Engineer: The target is a pectinesterase inhibitor domain-containing protein from Brachypodium distachyon: MAAMISIGIIFFFFLRPTAASARGGSVPPVIVSTCAAVSKASLSTRYDDCIHMLSSSPSTASAADARGLAIAAANLTAVRVASTLAVLDNLMVALQYCVADYEEMQGSAAGAVDDLLHGADARNLDLLSKLRTSSFQPAFCDLAFMESNTDKDPMEAENLENEKLSWLAYSIAEVLRT

The starting antibody Fv, numbered sequentially along each chain, is: VH: QVQLQESGPGLVAPSQSLSITCTVSGFSLTDNDVNWVRQPPGKGLEWLGMINKNGRSVYNSALKSRLSISKDNSKSQVFLKMNSLHTDDTARYYCAREKDIGWDYWGQGTTLTVSS VL: DIVLTQSPASLSASVGETVTITCRASGNVGKVLAWYQQKQGKSPQLLVYYTDDLADGVPSRFSGSGSGTQYSLKINSLQPDDFGSYYCQHQLYLPFTFGGGTKLEIK

Structure prediction before any mutation:
Amino acid sequence: MAAMISIGIIFFFFLRPTAASARGGSVPPVIVSTCAAVSKASLSTRYDDCIHMLSSSPSTASAADARGLAIAAANLTAVRVASTLAVLDNLMVALQYCVADYEEMQGSAAGAVDDLLHGADARNLDLLSKLRTSSFQPAFCDLAFMESNTDKDPMEAENLENEKLSWLAYSIAEVLRT
Amino acid sequence: QVQLQESGPGLVAPSQSLSITCTVSGFSLTDNDVNWVRQPPGKGLEWLGMINKNGRSVYNSALKSRLSISKDNSKSQVFLKMNSLHTDDTARYYCAREKDIGWDYWGQGTTLTVSS
Amino acid sequence: DIVLTQSPASLSASVGETVTITCRASGNVGKVLAWYQQKQGKSPQLLVYYTDDLADGVPSRFSGSGSGTQYSLKINSLQPDDFGSYYCQHQLYLPFTFGGGTKLEIK
């Protein structure tokens, strides 16, 4: 199972264009003066970063005064927060699906243990079906995160280990003869 | 008595969407998986996707962007939806029950013709 | 995805003959392989599951065999009702896939 459909490995460098090179135009005086004041007063915001951030958006780049810049920056923040809240909600939904998937896996694996303790072997198709069903569930959990449009699957390593162990149990049961 | 029956629109124009319903009886969708298969005229069987007892769906990778499988457990219905239809989507569409290894019960199938 | 390659794609045979249809998998499917029969105008019917277990009501002149990547369906003493199409299918890993089919025609 090494064939992965890579849509390409997209290196997520912070995709900030070098704003100065992208436009080549002069920075509006209001941004220059505001960033000078901000960088002098703030330990965490450098002049160049301030210039790049305020020049990179049409709403901040077109502001007429410092109050306009503050309003535009606060509005961009609100938009970013709304986007972040949507990402968080999608992750919560994906986690709920994964809990259901692992509850199914738990039931299937426990049923397989019970079958084995009662002498089931490779001829017991209920046993093999339970172990196959168990083995699908970590992949369904991974799928929930793929469908949530997040870059990260917090369960990836756990799901891989559980999938491997369940397929091992299946493989042992499949060759078991008594 | 286990039964599955597909119902669909019969004839659809290209670029439109398909919705086919599989109505089941004699078993519960909370205990069984359901698979969808299609067969173009004179051609072989093609697996489209499945929905498991917990409502999770997996699709044929070539068709994934256009397919959606869902269900309503209380109505004993499974739904297949496909967007952006092309004449190559003309086929007989089946649903089948998967409880154990091997699909022992199939619907009669419903024919979809995609034509202007 | 596991690709199943059936051979032959079509086969002509007489009533009473014995025929064998093969199914090669692109990866090990762990004997979780089924065979279906489809008669013209009908839904597929399960013949064999888990390589060699006959579905209910299937005559013993049908038999399956194989392991790993190589599987076969054998039909002894062909009857008139056996002509139609045959498909293999694996169910070990998702996604599931079918073989391309074998059409069995009367000679």

Analyst: All structures and binding changes here are computed predictions, not laboratory measurements.

Engineer: The first candidate is heavy-chain N54I in CDR-H2, where the asparagine grazes target E104. Does predicted binding increase, decrease or stay unchanged?

Analyst: It increases, so this becomes the baseline. The isoleucine rests against target A100, whose small nonpolar side chain probably suits a hydrocarbon neighbor better than an amide.

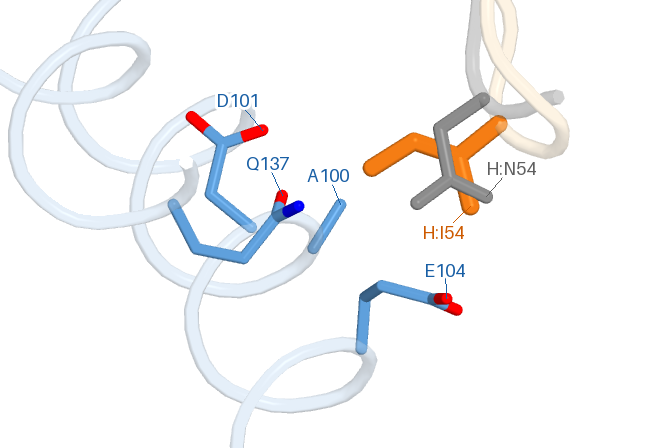
Heavy-chain N54I with target A100, D101, E104 and Q137; close-ups show the old side chain gray, the new one orange and target residues blue. Each close-up shows one of several predicted models, with close polar atoms joined by dashes; only those that persist from model to model count as bonds in the text.

Engineer: Light-chain L92 in CDR-L3 lies against target W167 and Y170. Is the L92W version predicted to be a better binder than the baseline?

Analyst: No, a poorer one, so leucine stays. The candidate has no reliable pose, but the larger ring may not fit beside those aromatics.

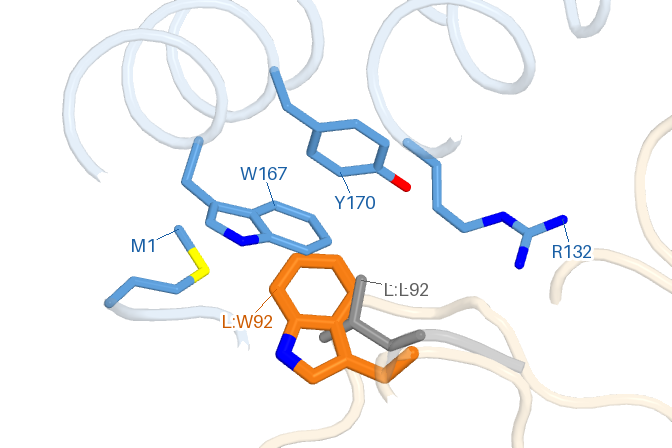
Light-chain L92W with target M1, R132, W167 and Y170.

Engineer: Heavy-chain E98 in CDR-H3 forms a salt bridge with target R132. Is E98Y expected to bind more tightly?

Analyst: No, far less tightly, and it is dropped. Its placement is uncertain, but tyrosine lacks the charge that pairs with the arginine and adds bulk, either of which could hurt.

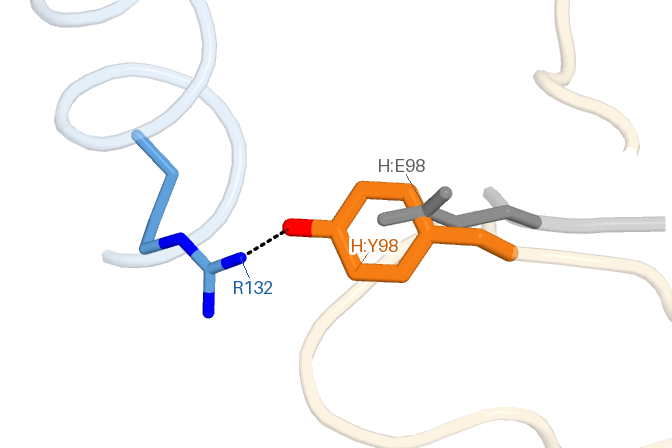
Heavy-chain E98Y with target R132.

Engineer: Heavy-chain N52 in CDR-H2 lightly brushes target Q137 and F140. How would you classify the effect of N52Y?

Analyst: Predicted binding decreases sharply, so asparagine stays. No trustworthy pose emerges. The position may simply lack room for a ring, despite the aromatic neighbor.

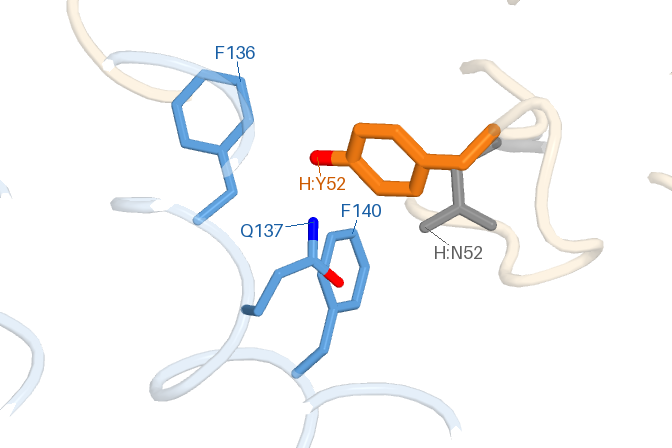
Heavy-chain N52Y, laid onto the earlier design's pose, with target F136, Q137 and F140.

Engineer: Heavy-chain I101 in CDR-H3 makes glancing contact with target L125, L128 and S129. Does I101L make a better binder in the predictions?

Analyst: Yes, a far better one, and it becomes the baseline. Leucine settles against target S129 and R132. The two side chains are isomers, so shape is the likely reason: branching farther from the backbone may let leucine fit this helix more closely.

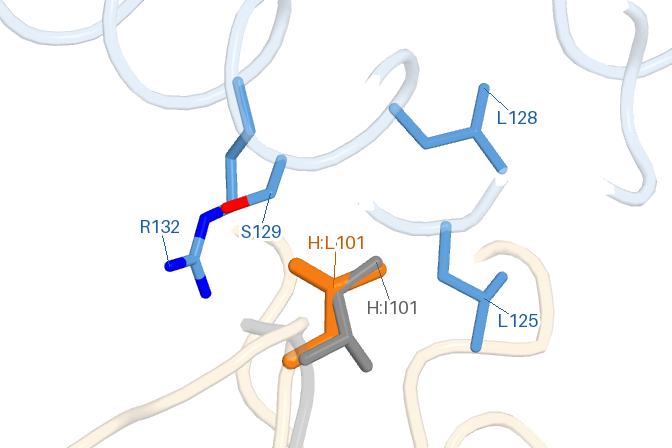
Heavy-chain I101L with target L125, L128, S129 and R132.

Engineer: Light-chain L94 in CDR-L3 sits against target F136 and F140. Is modelled binding tighter with L94G?

Analyst: No, weaker, so leucine is kept. Glycine has no lasting target contact. Heavy-chain V58 also loses target F140, and light-chain Y93 loses target W167. The leucine probably both covers the phenylalanines and steadies the surrounding packing.

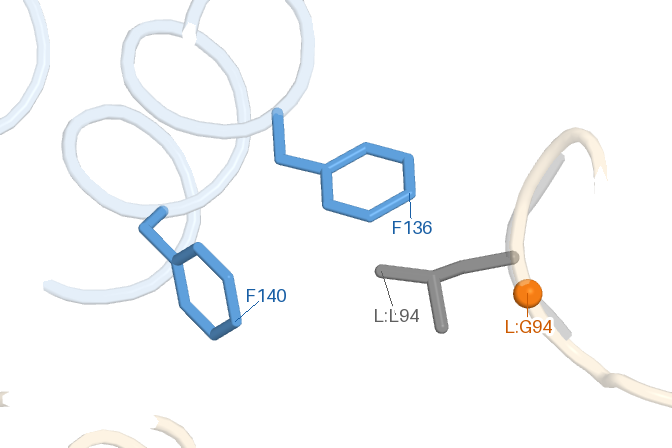
Light-chain L94G with target F136 and F140.

Engineer: Light-chain L33 in CDR-L1 has no persistent contact with the target. Does L33V raise predicted binding, lower it or leave it unchanged?

Analyst: It leaves it essentially unchanged, and the baseline stands. Valine makes no persistent contact either, so the interface probably feels little of this modest trim.

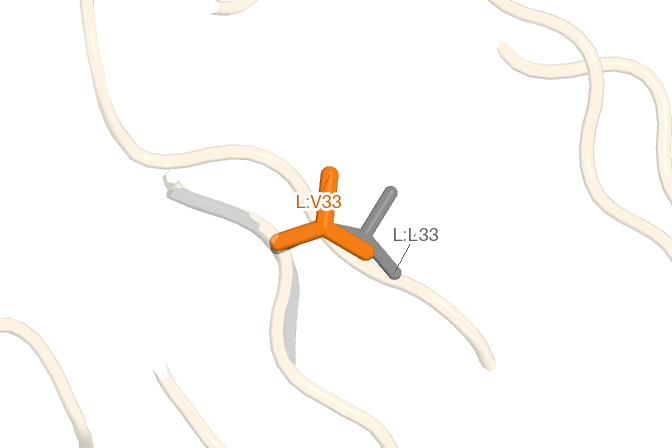
Light-chain L33V, with no target residue close enough to draw.

Engineer: Now heavy-chain E98Y comes up on the baseline carrying heavy-chain I101L, again replacing the salt bridge partner of target R132. Is this candidate predicted to be the better binder?

Analyst: No, it is far poorer, again without a dependable pose, and glutamate stays. The improved packing nearby does not compensate, which supports the inference that this position needs its charge, its smaller size or both.

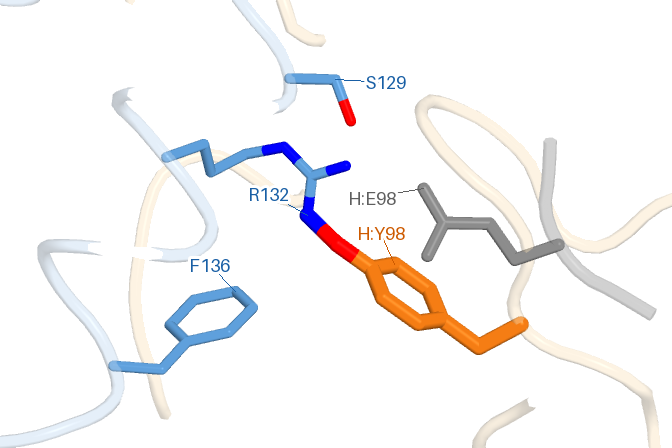
Heavy-chain E98Y with target S129, R132 and F136.

Engineer: The next candidate combines heavy-chain V58L, heavy-chain D100N and light-chain Q91L. Beforehand, V58 in CDR-H2 rests on target F140, D100 in CDR-H3 lies near the like-charged target D126, and Q91 in CDR-L3 hydrogen-bonds through its backbone to target R132. Is it expected to bind more tightly?

Analyst: Yes, more tightly, and all three enter the baseline. Heavy-chain L58 still rests on target F140, heavy-chain N100 skims target L125 and D126, and light-chain L91 retains the backbone bond. Fuller nonpolar packing or relief of charge repulsion could contribute, but this candidate cannot separate the substitutions.

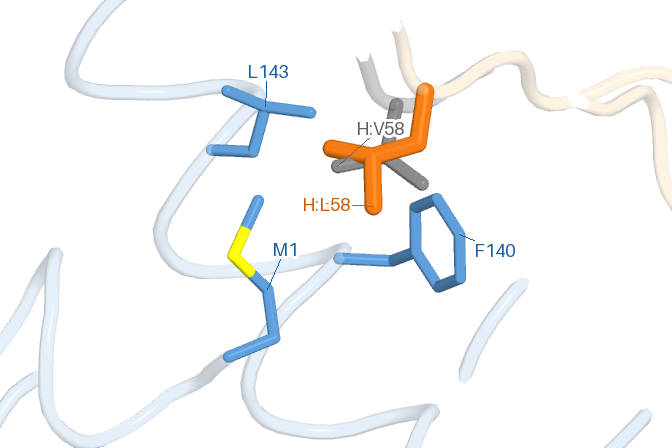
Heavy-chain V58L with target M1, F140 and L143.

Engineer: Heavy-chain K53 in CDR-H2 forms a salt bridge with target E104. What does K53R do to predicted binding?

Analyst: It stays about the same, so lysine remains. Arginine keeps the salt bridge and also lies against that glutamate. The positive charge they share is probably what counts.

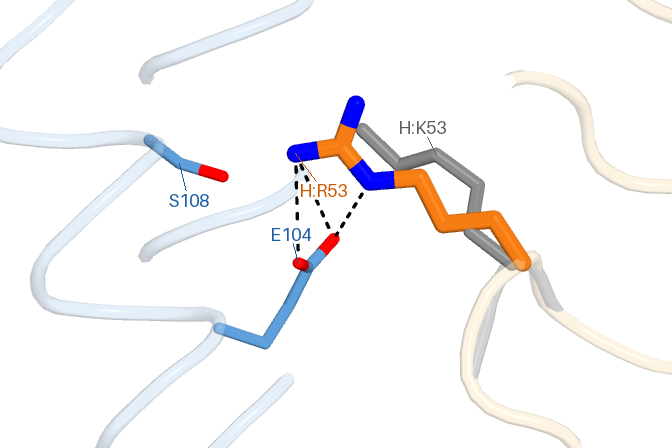
Heavy-chain K53R with target E104 and S108.

Engineer: Light-chain K31 in CDR-L1 is near another positive charge, R177 in a target loop. Is the K31R version a better binder in the predictions?

Analyst: No, they are on par, and the baseline holds. Arginine just reaches target E174 without forming a salt bridge, probably too marginal a contact to matter.

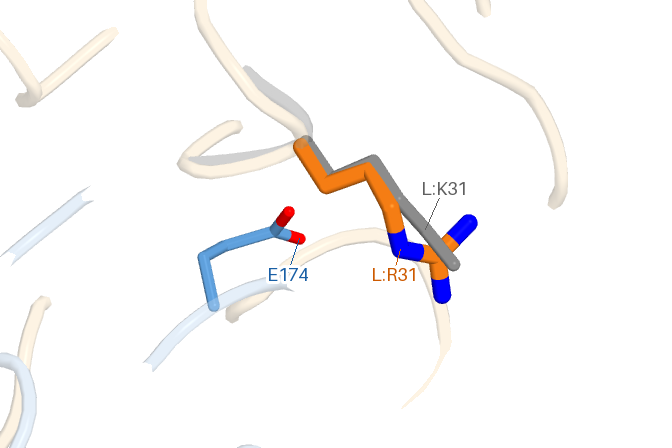
Light-chain K31R with target E174.

Engineer: Light-chain Y93 in CDR-L3 leans on target W167. Is Y93F predicted to bind more tightly?

Analyst: No, about as tightly, so tyrosine stays. Phenylalanine keeps that contact, suggesting the hydroxyl is dispensable. Heavy-chain N100 also comes to rest on target L125, with no evident benefit.

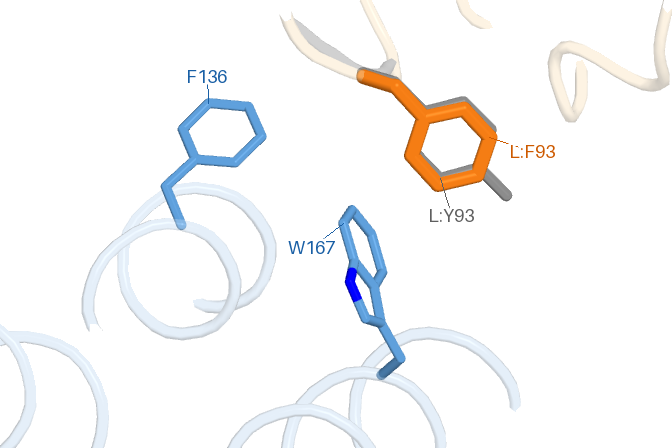
Light-chain Y93F with target F136 and W167.

Engineer: Light-chain G30 in CDR-L1 is only just in contact with target E174. Is computed binding increased, decreased or unchanged by G30A?

Analyst: Roughly unchanged, and glycine is retained. Alanine touches that glutamate just as faintly. Light-chain K31 is no longer close to target R177, which suggests their repulsion costs little.

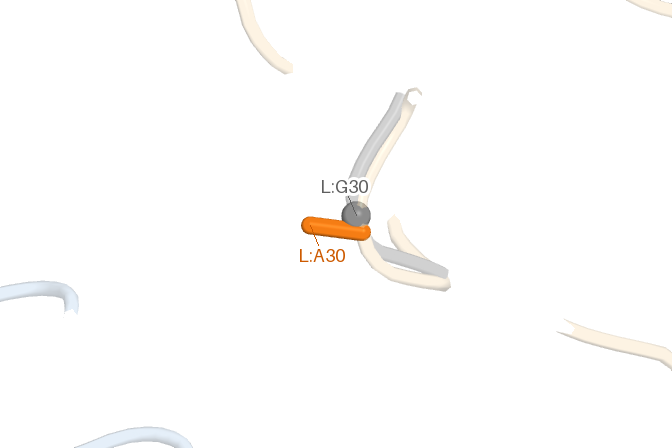
Light-chain G30A, with no target residue close enough to draw.

Engineer: Heavy-chain N100 skims target L125 and D126, and N100D restores the starting aspartate. Is that predicted to be a better binder than the baseline?

Analyst: No, they are on par, so asparagine stays. The negative charge returns beside target D126 at no clear cost. The earlier combined gain therefore probably comes from heavy-chain V58L, light-chain Q91L or both.

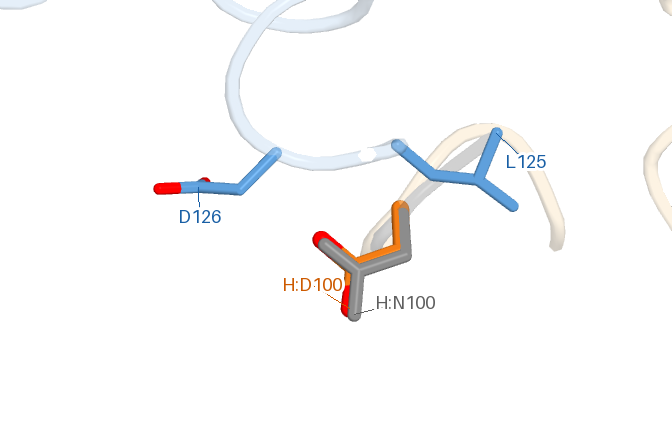
Heavy-chain N100D with target L125 and D126.

Engineer: Which design is best overall?

Analyst: The one carrying heavy-chain N54I, V58L, D100N and I101L with light-chain Q91L. It is predicted to bind far better than the start, though its modelled interface is only moderately confident. Its sequence is: VH: QVQLQESGPGLVAPSQSLSITCTVSGFSLTDNDVNWVRQPPGKGLEWLGMINKIGRSLYNSALKSRLSISKDNSKSQVFLKMNSLHTDDTARYYCAREKNLGWDYWGQGTTLTVSS VL: DIVLTQSPASLSASVGETVTITCRASGNVGKVLAWYQQKQGKSPQLLVYYTDDLADGVPSRFSGSGSGTQYSLKINSLQPDDFGSYYCQHLLYLPFTFGGGTKLEIK

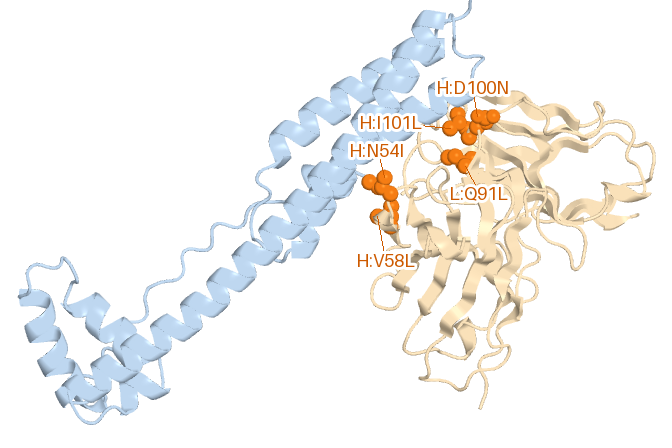
The whole final complex, with the target pale blue, the binder pale orange and side chains that differ from the start as orange spheres.

Engineer: What does this target want from a binder?

Analyst: The predictions favor well-fitted nonpolar side chains on its helices, supported by matched charges. Around target R132, that means glutamate at heavy-chain 98 for the salt bridge, leucine at heavy-chain 101 for packing, and the backbone hydrogen bond from light-chain 91.

The target's aromatics take hydrophobic cover: light-chain L94 on F136 and F140, heavy-chain L58 on F140, light-chain L92 on W167 and Y170, and either tyrosine or phenylalanine at light-chain 93 on W167. Heavy-chain 54 favors isoleucine over asparagine beside target A100, while heavy-chain 53 accepts lysine or arginine opposite target E104.

Other modelled contacts go untested by substitution. Heavy-chain R56 pairs with target D101, light-chain F96 meets target F136, and light-chain Y49 and Y50 cover target L125, with the latter also hydrogen-bonding to target E174.

The predictions argue against tyrosine at heavy-chain 52 or 98, tryptophan at light-chain 92 and glycine at light-chain 94. They offer little reward for conservative substitutions in CDR-L1 or for neutralizing heavy-chain 100.